# Reshaping a minibinder for an Imm33 domain protein

The target is an Imm33 domain-containing immunity protein from Micrococcales, possibly just one domain of it: MTDHLSAPTFVAHAGGAVVSRRILDGTGSIKWLLREEPAHPADSGWRFLSAIDDDEYARDPANMVALDFATVAAIEPAVFSIYHLPVGSDLQLVVENGGRHFLDNITGVELLHPAQGDDQPS

The starting binder has 83 residues: ERDWERYLRERDRDFEEARRRNRRFGEQYRRLFYEFLKRQKRELVRLYRRLKRSGEASEEELREIEEEIEEIEEAIEWFEENL

Predicted complex (target, then binder):
Amino acid sequence: MTDHLSAPTFVAHAGGAVVSRRILDGTGSIKWLLREEPAHPADSGWRFLSAIDDDEYARDPANMVALDFATVAAIEPAVFSIYHLPVGSDLQLVVENGGRHFLDNITGVELLHPAQGDDQPS
Amino acid sequence: ERDWERYLRERDRDFEEARRRNRRFGEQYRRLFYEFLKRQKRELVRLYRRLKRSGEASEEELREIEEEIEEIEEAIEWFEENL
């Protein structure tokens, strides 16, 4: 019943994300966040690329790893604020003075930060 | 201001690059999810056995883990048929 959404971090319900190895090993910072159509419920559709990854790099599956979303969030917690966005989302993350800003690559406009109640430097 | 304007211009350049990229990668990643699910199953089975042997988990918690394993197994079978 309502249990189907109570604490789903397992693959079948939360799905996995595909993440650049450079994000995992720390040589590239997370920069590009896009959600493409899942092939299966185990695939969330989310793809996280580093600032130095180009299309050729991302197309080679050897450069990528499928991980649960919680593992990505442990690296960059700001992704919790955007994981609900629909398939077709295409974002960039900008870190400015410690603040995290998500910009929508389709419209060119900054997303209003729903978790803006954190320790913003003002 | 000036720094903000430069930021917008640099973002716009990256934005145009993002729009030109092929953003359909999912089919190329099926094997990644197959391998991911197999790792998840293996680790969850290990956890289940440890908790059952130690008595740390309730019968209800153990059943929940069993259900997760079965869901993962069903997903693995799908990928085996659709690689």
């Amino acid at each position: 019943m309502t249990d189907h959404l109570s604490a789903p971090t397992f693959v079948a319900h939360a799905g996995g994300a595909v993440v650049s190895r450079r994000i995992l090993d720390g040589t590239g910072s997370i920069k590009w966040l896009l959600r493409e159509e899942p092939a299966h419920p185990a695939d969330s559709g989310w793809r996280f690329l580093s600032a130095i990854d180009d299309d050729e790099y991302a197309r080679d599956p050897a450069n990528m790893v499928a991980l649960d979303f919680a593992t990505v969030a442990a690296i960059e917690p700001a992704v919790f604020s955007i994981y609900h966005l629909p398939v077709g989302s295409d974002l960039q993350l900008v870190v400015e003075n410690g603040g995290r800003h998500f910009l929508d690559n389709i419209t060119g406009v900054e997303l209003l930060h729903p978790a803006q109640g954190d320790d913003q430097p003002s | 201001e000036r720094d903000w304007e430069r930021y917008l211009r640099e973002r716009d350049r990256d934005f145009e690059e993002a729009r030109r990229r092929n953003r359909r990668f999912g089919e190329q990643y099926r094997r990644l999810f197959y391998e991911f699910l197999k790792r998840q199953k293996r680790e969850l089975v290990r956890l289940y056995r440890r908790l059952k042997r130690s008595g740390e988990a309730s019968e209800e918690e153990l059943r929940e883990i069993e259900e997760e394993i079965e869901e993962i197994e069903e997903a693995i079978e799908w990928f085996e048929e659709n690689l």

Binder helix 1 lies along target W32, L34 and L103 to I106. The following loop meets target E36, R47 and A58 to M64, helix 2 covers target G16, V18 and A66 to D68, and helix 3 reaches target H40. Every structure and binding effect here comes from computation, not experiment.

Substitutions always refer to the binder. Each variant is built on the current lead, initially the starting design, and compared with it.

## The central loop and helix 1

Y29 packs against target V18, R47 and M64 and hydrogen-bonds to the A58 backbone, while E71 hydrogen-bonds to target H13. Do Y29→R and E71→S impair predicted binding? Yes, severely, and no reliable pose emerges. Arginine may be unwelcome beside target R47, though either substitution could be responsible.

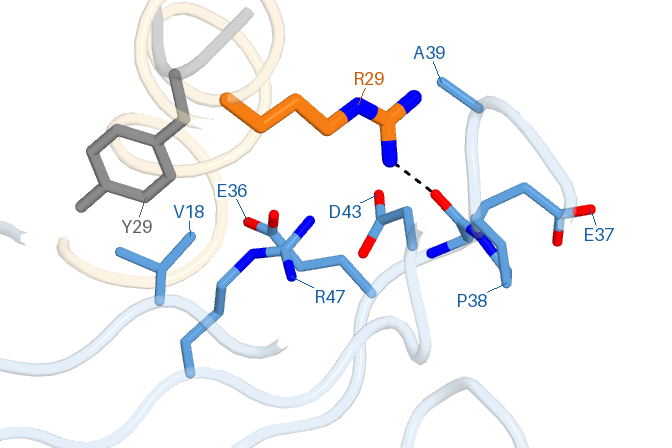
Y29→R near target V18, D43 and R47, with the old side chain gray, the new one orange and target residues blue. Each close-up shows one of several predicted models, with close polar atoms joined by dashes; the text counts only contacts that most of the models share.

D14 rests on target W32. Does D14→N bring stronger predicted binding? No, binding weakens. The asparagine only grazes W32, and binder Y7, N22 and F25 each lose a contact. The shapes are so similar that the missing charge probably matters.

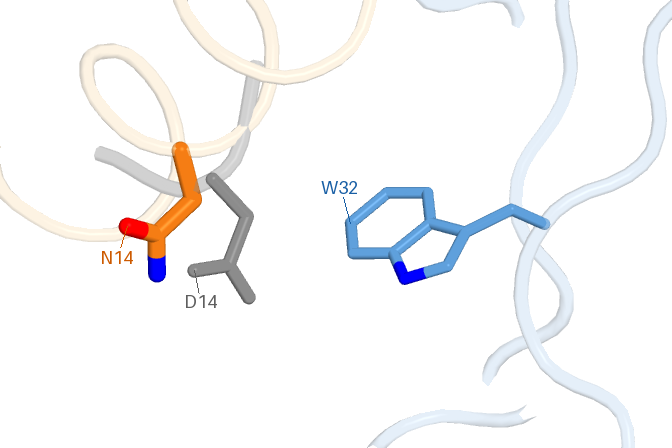
D14→N beside target W32.

W4 brushes target E96 and E110, R21 forms a salt bridge with target D55, and R39 hydrogen-bonds to the target's A66 backbone. Please excuse the basic question, but what do W4→Y, R21→L and R39→W do to predicted affinity? They leave it about the same, so the lead stays. Y4 and W39 find no lasting partner, but L21 packs on target W32, perhaps offsetting the lost polar bonds.

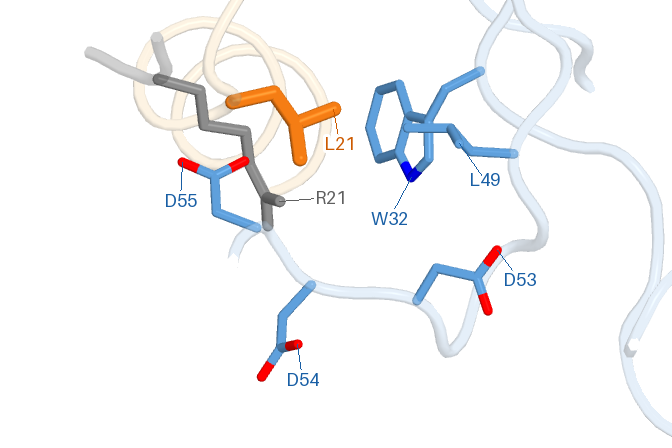
R21→L near target W32, L49 and D55.

## Helix 2 and the flanks of the loop

F36 lies across target G16, A66, L67 and D68, and L37 touches target A42. Do F36→S and L37→Y sacrifice predicted binding strength? Yes, a great deal, and the binder cannot be placed with confidence. Serine would leave the ring's patch uncovered, and tyrosine may add crowding next door.

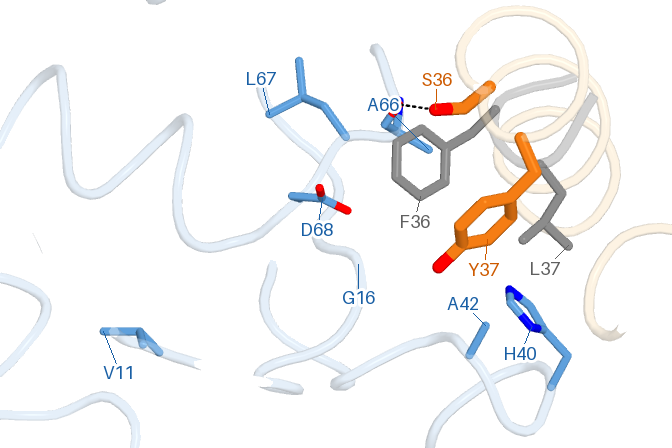
F36→S and L37→Y near target G16, A42, A66 and D68.

With F36 on that same patch and A75 just reaching target H40, do F36→I and A75→N impair modelled binding? Yes, drastically, again without a dependable pose. Branched isoleucine may be a poor stand-in for a flat ring, although A75→N could contribute.

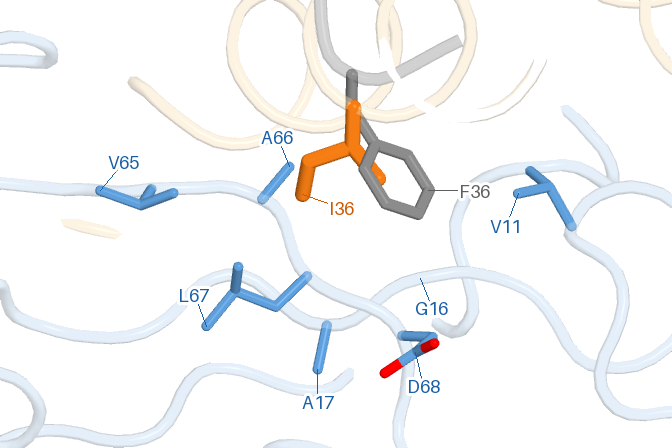
F36→I, overlaid on the earlier design's pose, near target G16, A66 and L67.

R24 skims target E36, and Q28 leans on target R59. Do R24→K and Q28→W bring stronger computed binding? No, it weakens. K24 stays marginal, while W28 packs on target P61 and M64. The binder shifts and loosens its hold on target R59 and L34, which may outweigh the new packing.

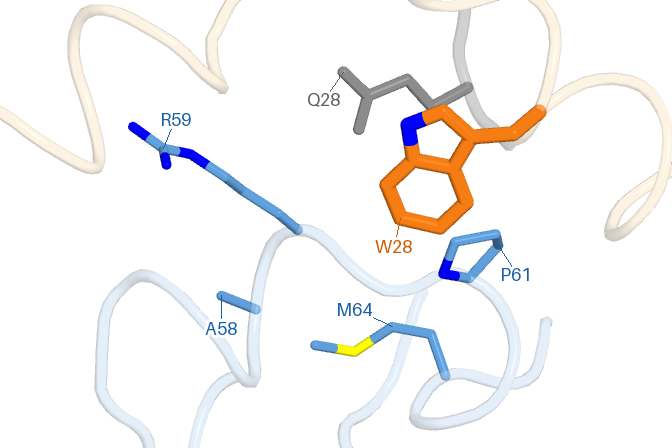
Q28→W near target R59, P61 and M64.

R19 hydrogen-bonds to the backbone of target I106. What does R19→I do to predicted affinity? It reduces it. Isoleucine cannot donate that side-chain bond and only grazes target E36. The pose moves, bringing binder E16 near the like-charged target D90, so the arginine probably helps position helix 1 here.

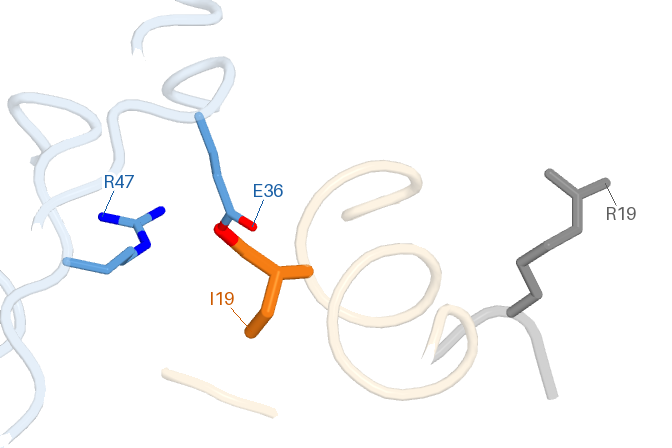
R19→I near target E36 and R47, with the old binder overlaid on the new pose.

W4 has little contact, A18 touches target N105, and Y29 sits among target V18, R47 and M64. Do W4→N, A18→R and Y29→L sacrifice expected strength? Yes, some is lost. In a shifted pose, N4 is unengaged, R18 meets target D55, and L29 hardly reaches V18 and R47. Losing tyrosine's reach and hydroxyl is a plausible cause, though not an isolated one.

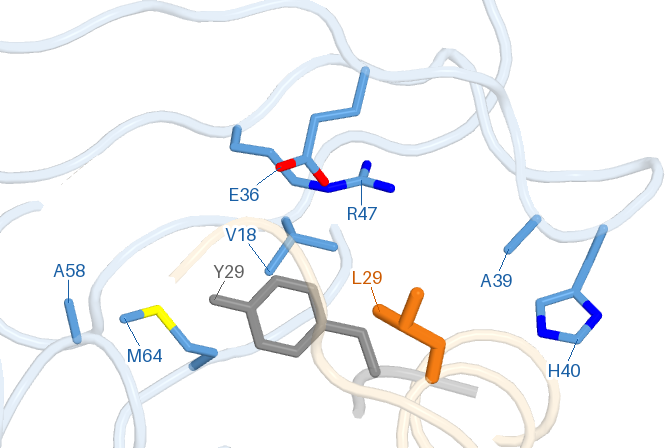
Y29→L near target V18, R47, A58 and M64.

## The rim of the interface

Q40 touches target V11, and W78 packs on target A39 and H40. Do Q40→N and W78→M impair predicted binding? No, it is left essentially intact, and the lead is unchanged. N40 brushes target D68 and M78 has no stable partner, but binder L32, F33 and F36 gain contacts that may compensate.

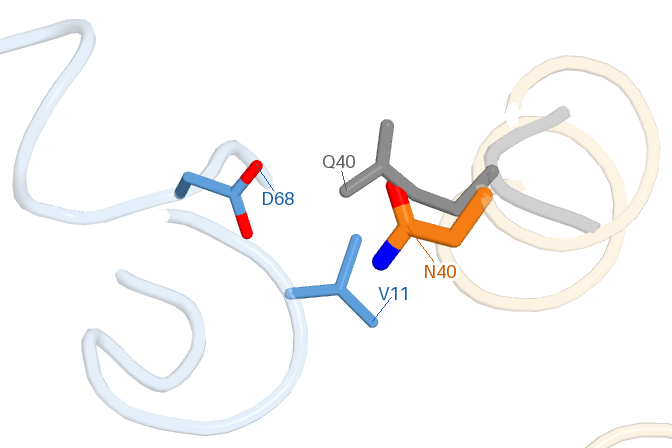
Q40→N near target V11 and D68.

N22 makes a backbone hydrogen bond with target R59, and Q40 still touches target V11. Do N22→R and Q40→N bring stronger predicted binding? Yes, and this variant becomes the current lead. R22 makes a backbone hydrogen bond with target D55, N40 is free of the target, and binder F15 gains target L103. Arginine may suit the acidic D55 despite the positive R59 nearby, but its own share is untested.

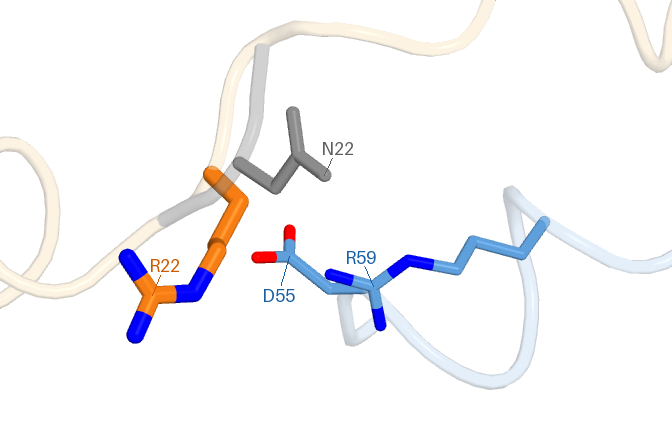
N22→R beside target D55 and R59.

Q28 now only skims target R59 and P61, while F33 packs on target G16, V18, A42, D43 and A66. What do Q28→Y and F33→Q do to computed affinity? They lower it. The binder shifts, with Y28 on R59 and Q33 hydrogen-bonding to target H40 and D43. Those bonds probably fail to repay the abandoned nonpolar patch.

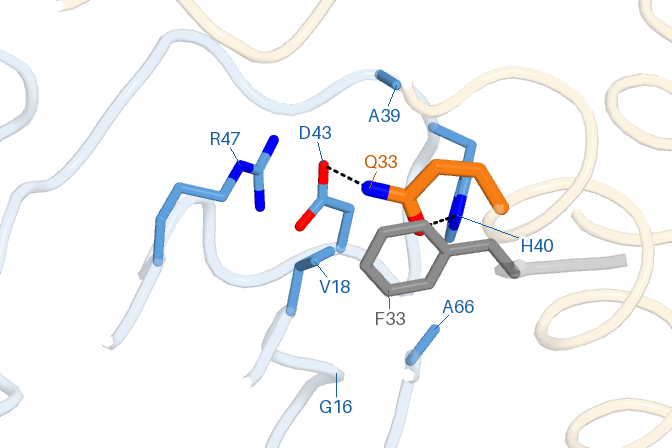
F33→Q near target V18, H40, D43 and A66.

A75 grazes target H40, and F79 packs against it. Do A75→Q and F79→M sacrifice modelled strength? Yes, strength drops. Both new side chains pack on H40, although binder W78 loses target A39. The contacts offer no clear explanation.

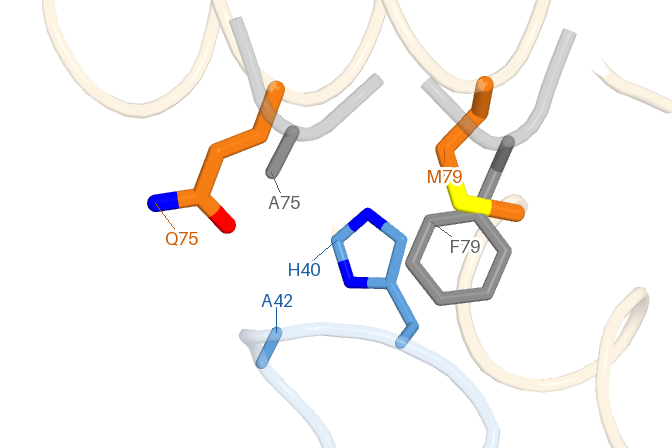
A75→Q and F79→M near target H40 and A42.

E17 touches target W32, A18 touches target N105, and Q28 skims target R59 and P61. Do E17→Q, A18→S and Q28→E impair predicted binding? Yes, it suffers. Q17 lets go, S18 moves to W32, and E28 scarcely reaches P61. Binder R21 also loses its salt bridge with target D55, suggesting that helix 1 sits less well.

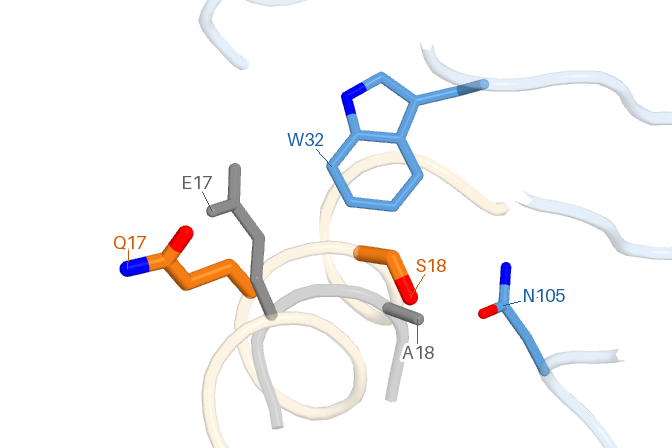
E17→Q and A18→S near target W32 and N105.

## Where the loop meets the helices

F33 covers target G16, V18, A42, D43 and A66. Does F33→L bring stronger predicted binding? Yes, and the lead now carries it. Leucine keeps all those partners except A42. A smaller side chain that stays nonpolar, as glutamine does not, may fit more comfortably.

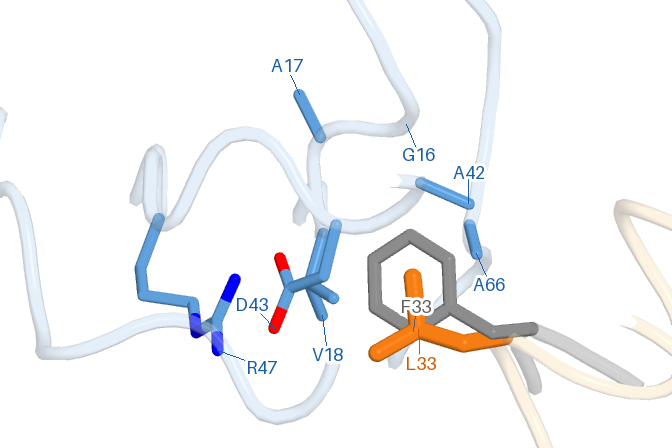
F33→L near target G16, V18, D43 and A66.

W4 is unengaged, F25 packs on target E36, A58 and R59 with a backbone hydrogen bond to E36, and L32 rests on target P61 and M64. What do W4→R, F25→R and L32→E do to expected affinity? They reduce it. The pose shifts, R4 stays free, R25 only brushes E36, and E32 keeps just P61. Two nonpolar side chains give up packing with little in return, which may explain the drop.

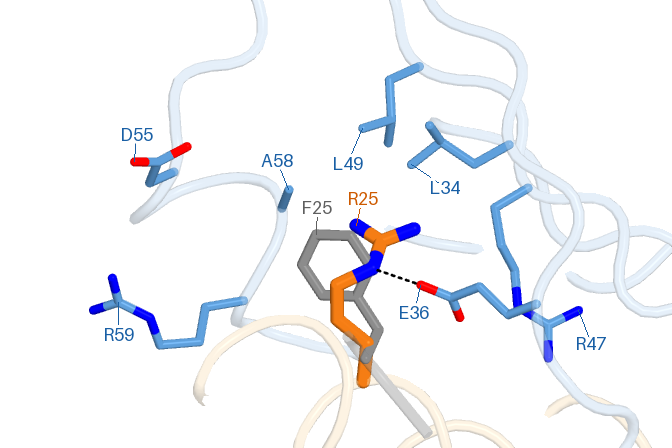
F25→R near target E36, A58 and R59.

F25 has those same partners, Q28 leans on target R59, and F36 covers target G16 and A66 to D68. Do F25→R, Q28→E and F36→M sacrifice predicted strength? Yes, it falls. With the binder displaced, R25 hydrogen-bonds to the R59 backbone but sits near its positive charge, E28 moves to target P61, and M36 misses D68. Repulsion and thinner packing could both contribute.

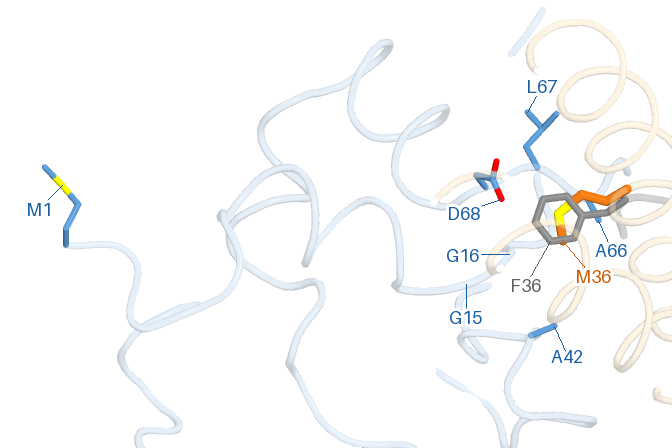
F36→M near target G16, A66, L67 and D68.

E17 touches target W32, F25 lies against target E36, A58 and R59, and E27 has no regular partner. Do E17→R, F25→R and E27→V impair computed binding? No, they improve it, and all three join the lead. R17 stays on W32, and V27 packs on target R59 and P61. In the new pose, R25 packs on target L34, forms a salt bridge with E36 and hydrogen-bonds to the A58 backbone, despite the nearby target R47. Binder R21 trades target D55 for D90.

Since F25→R also appears in two weaker variants, its value seems to depend on its company. Valine may supply the nonpolar contact that the phenylalanine gives up.

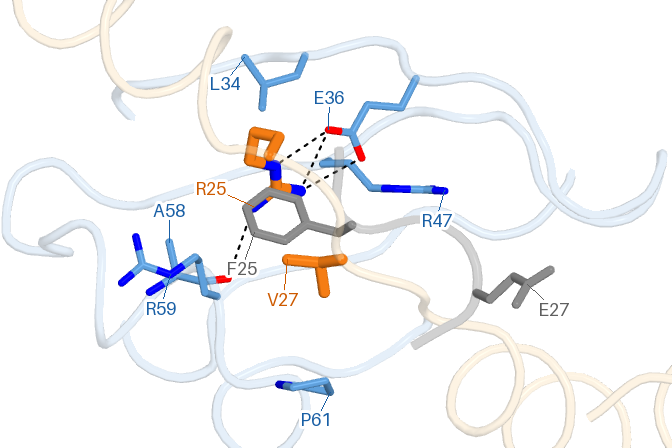
F25→R and E27→V near target L34, E36, R59 and P61, with the old binder overlaid on the new pose.

L32 now rests on target M64, and F79 on target A39 and H40. Do L32→E and F79→Y bring stronger predicted binding? No, it roughly matches that of the lead, which is kept. E32 packs on target P61 and Y79 retains H40, suggesting some tolerance for polar groups at these positions.

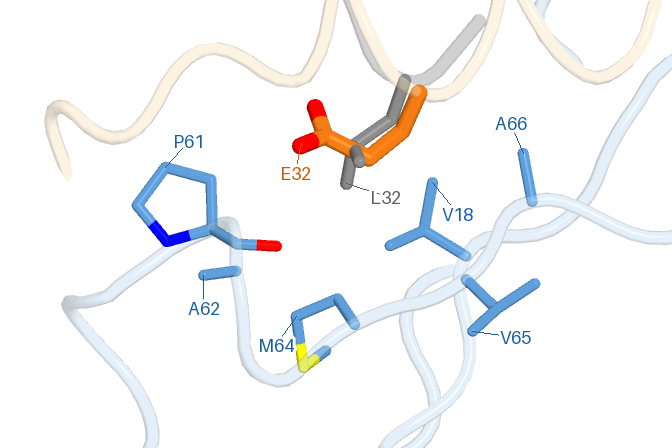
L32→E near target P61 and M64.

F36 still spans target G16, A66, L67 and D68. What does F36→M alone do to predicted affinity? It lowers it, so the lead stands. Methionine loses D68, and although binder N40 hydrogen-bonds there, binder R25 and Y29 each lose a contact. A rigid ring probably steadies this patch better than a flexible chain.

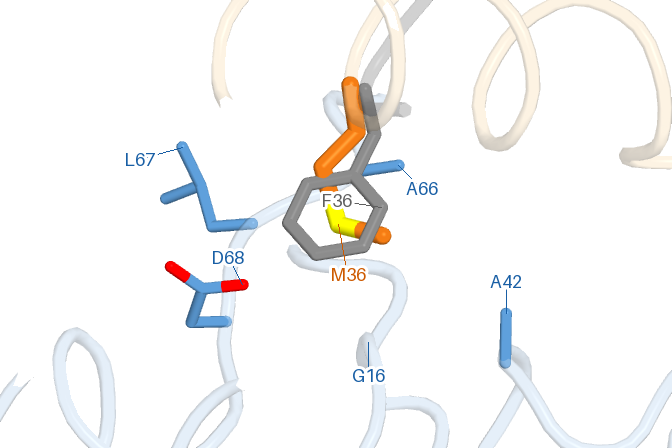
F36→M beside target G16, A66 and D68.

## What the target wants

The best design carries E17→R, N22→R, F25→R, E27→V, F33→L and Q40→N, and is predicted to bind far better than the start, with a confidently modelled interface: ERDWERYLRERDRDFERARRRRRRRGVQYRRLLYEFLKRNKRELVRLYRRLKRSGEASEEELREIEEEIEEIEEAIEWFEENL

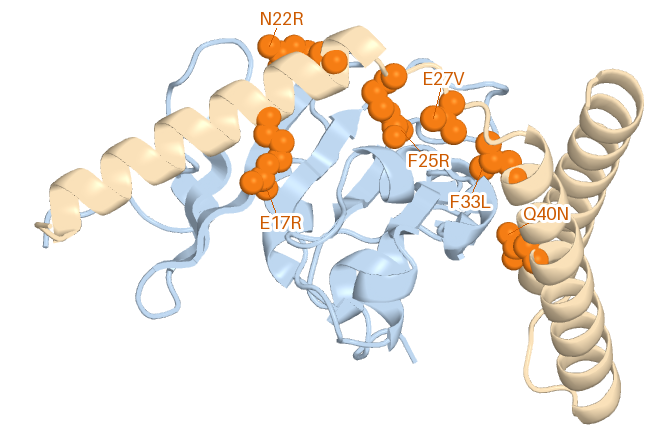
The final complex, with the target pale blue, the binder pale orange and side chains that differ from the start as orange spheres.

The predictions favor a nonpolar center: binder F36 over target G16 and A66 to D68, leucine rather than phenylalanine at binder position 33, and binder Y29 against target V18, R47, P61 and M64. Every variant replacing F36 or Y29 fares worse, though only F36→M is tested alone.

Around that center, they favor complementary charges. In the final model, binder D14 pairs with target K31, binder R21 and R22 with target D90, and binder R25 with target E36, while binder V27 packs on target P61. The evidence for R22, R25 and V27 comes only from combinations.

Binder positions 4, 39, 40 and 78 look more forgiving. The predictions argue against neutralizing D14, putting isoleucine at 19, making 33 polar, or removing the rings at 29 and 36.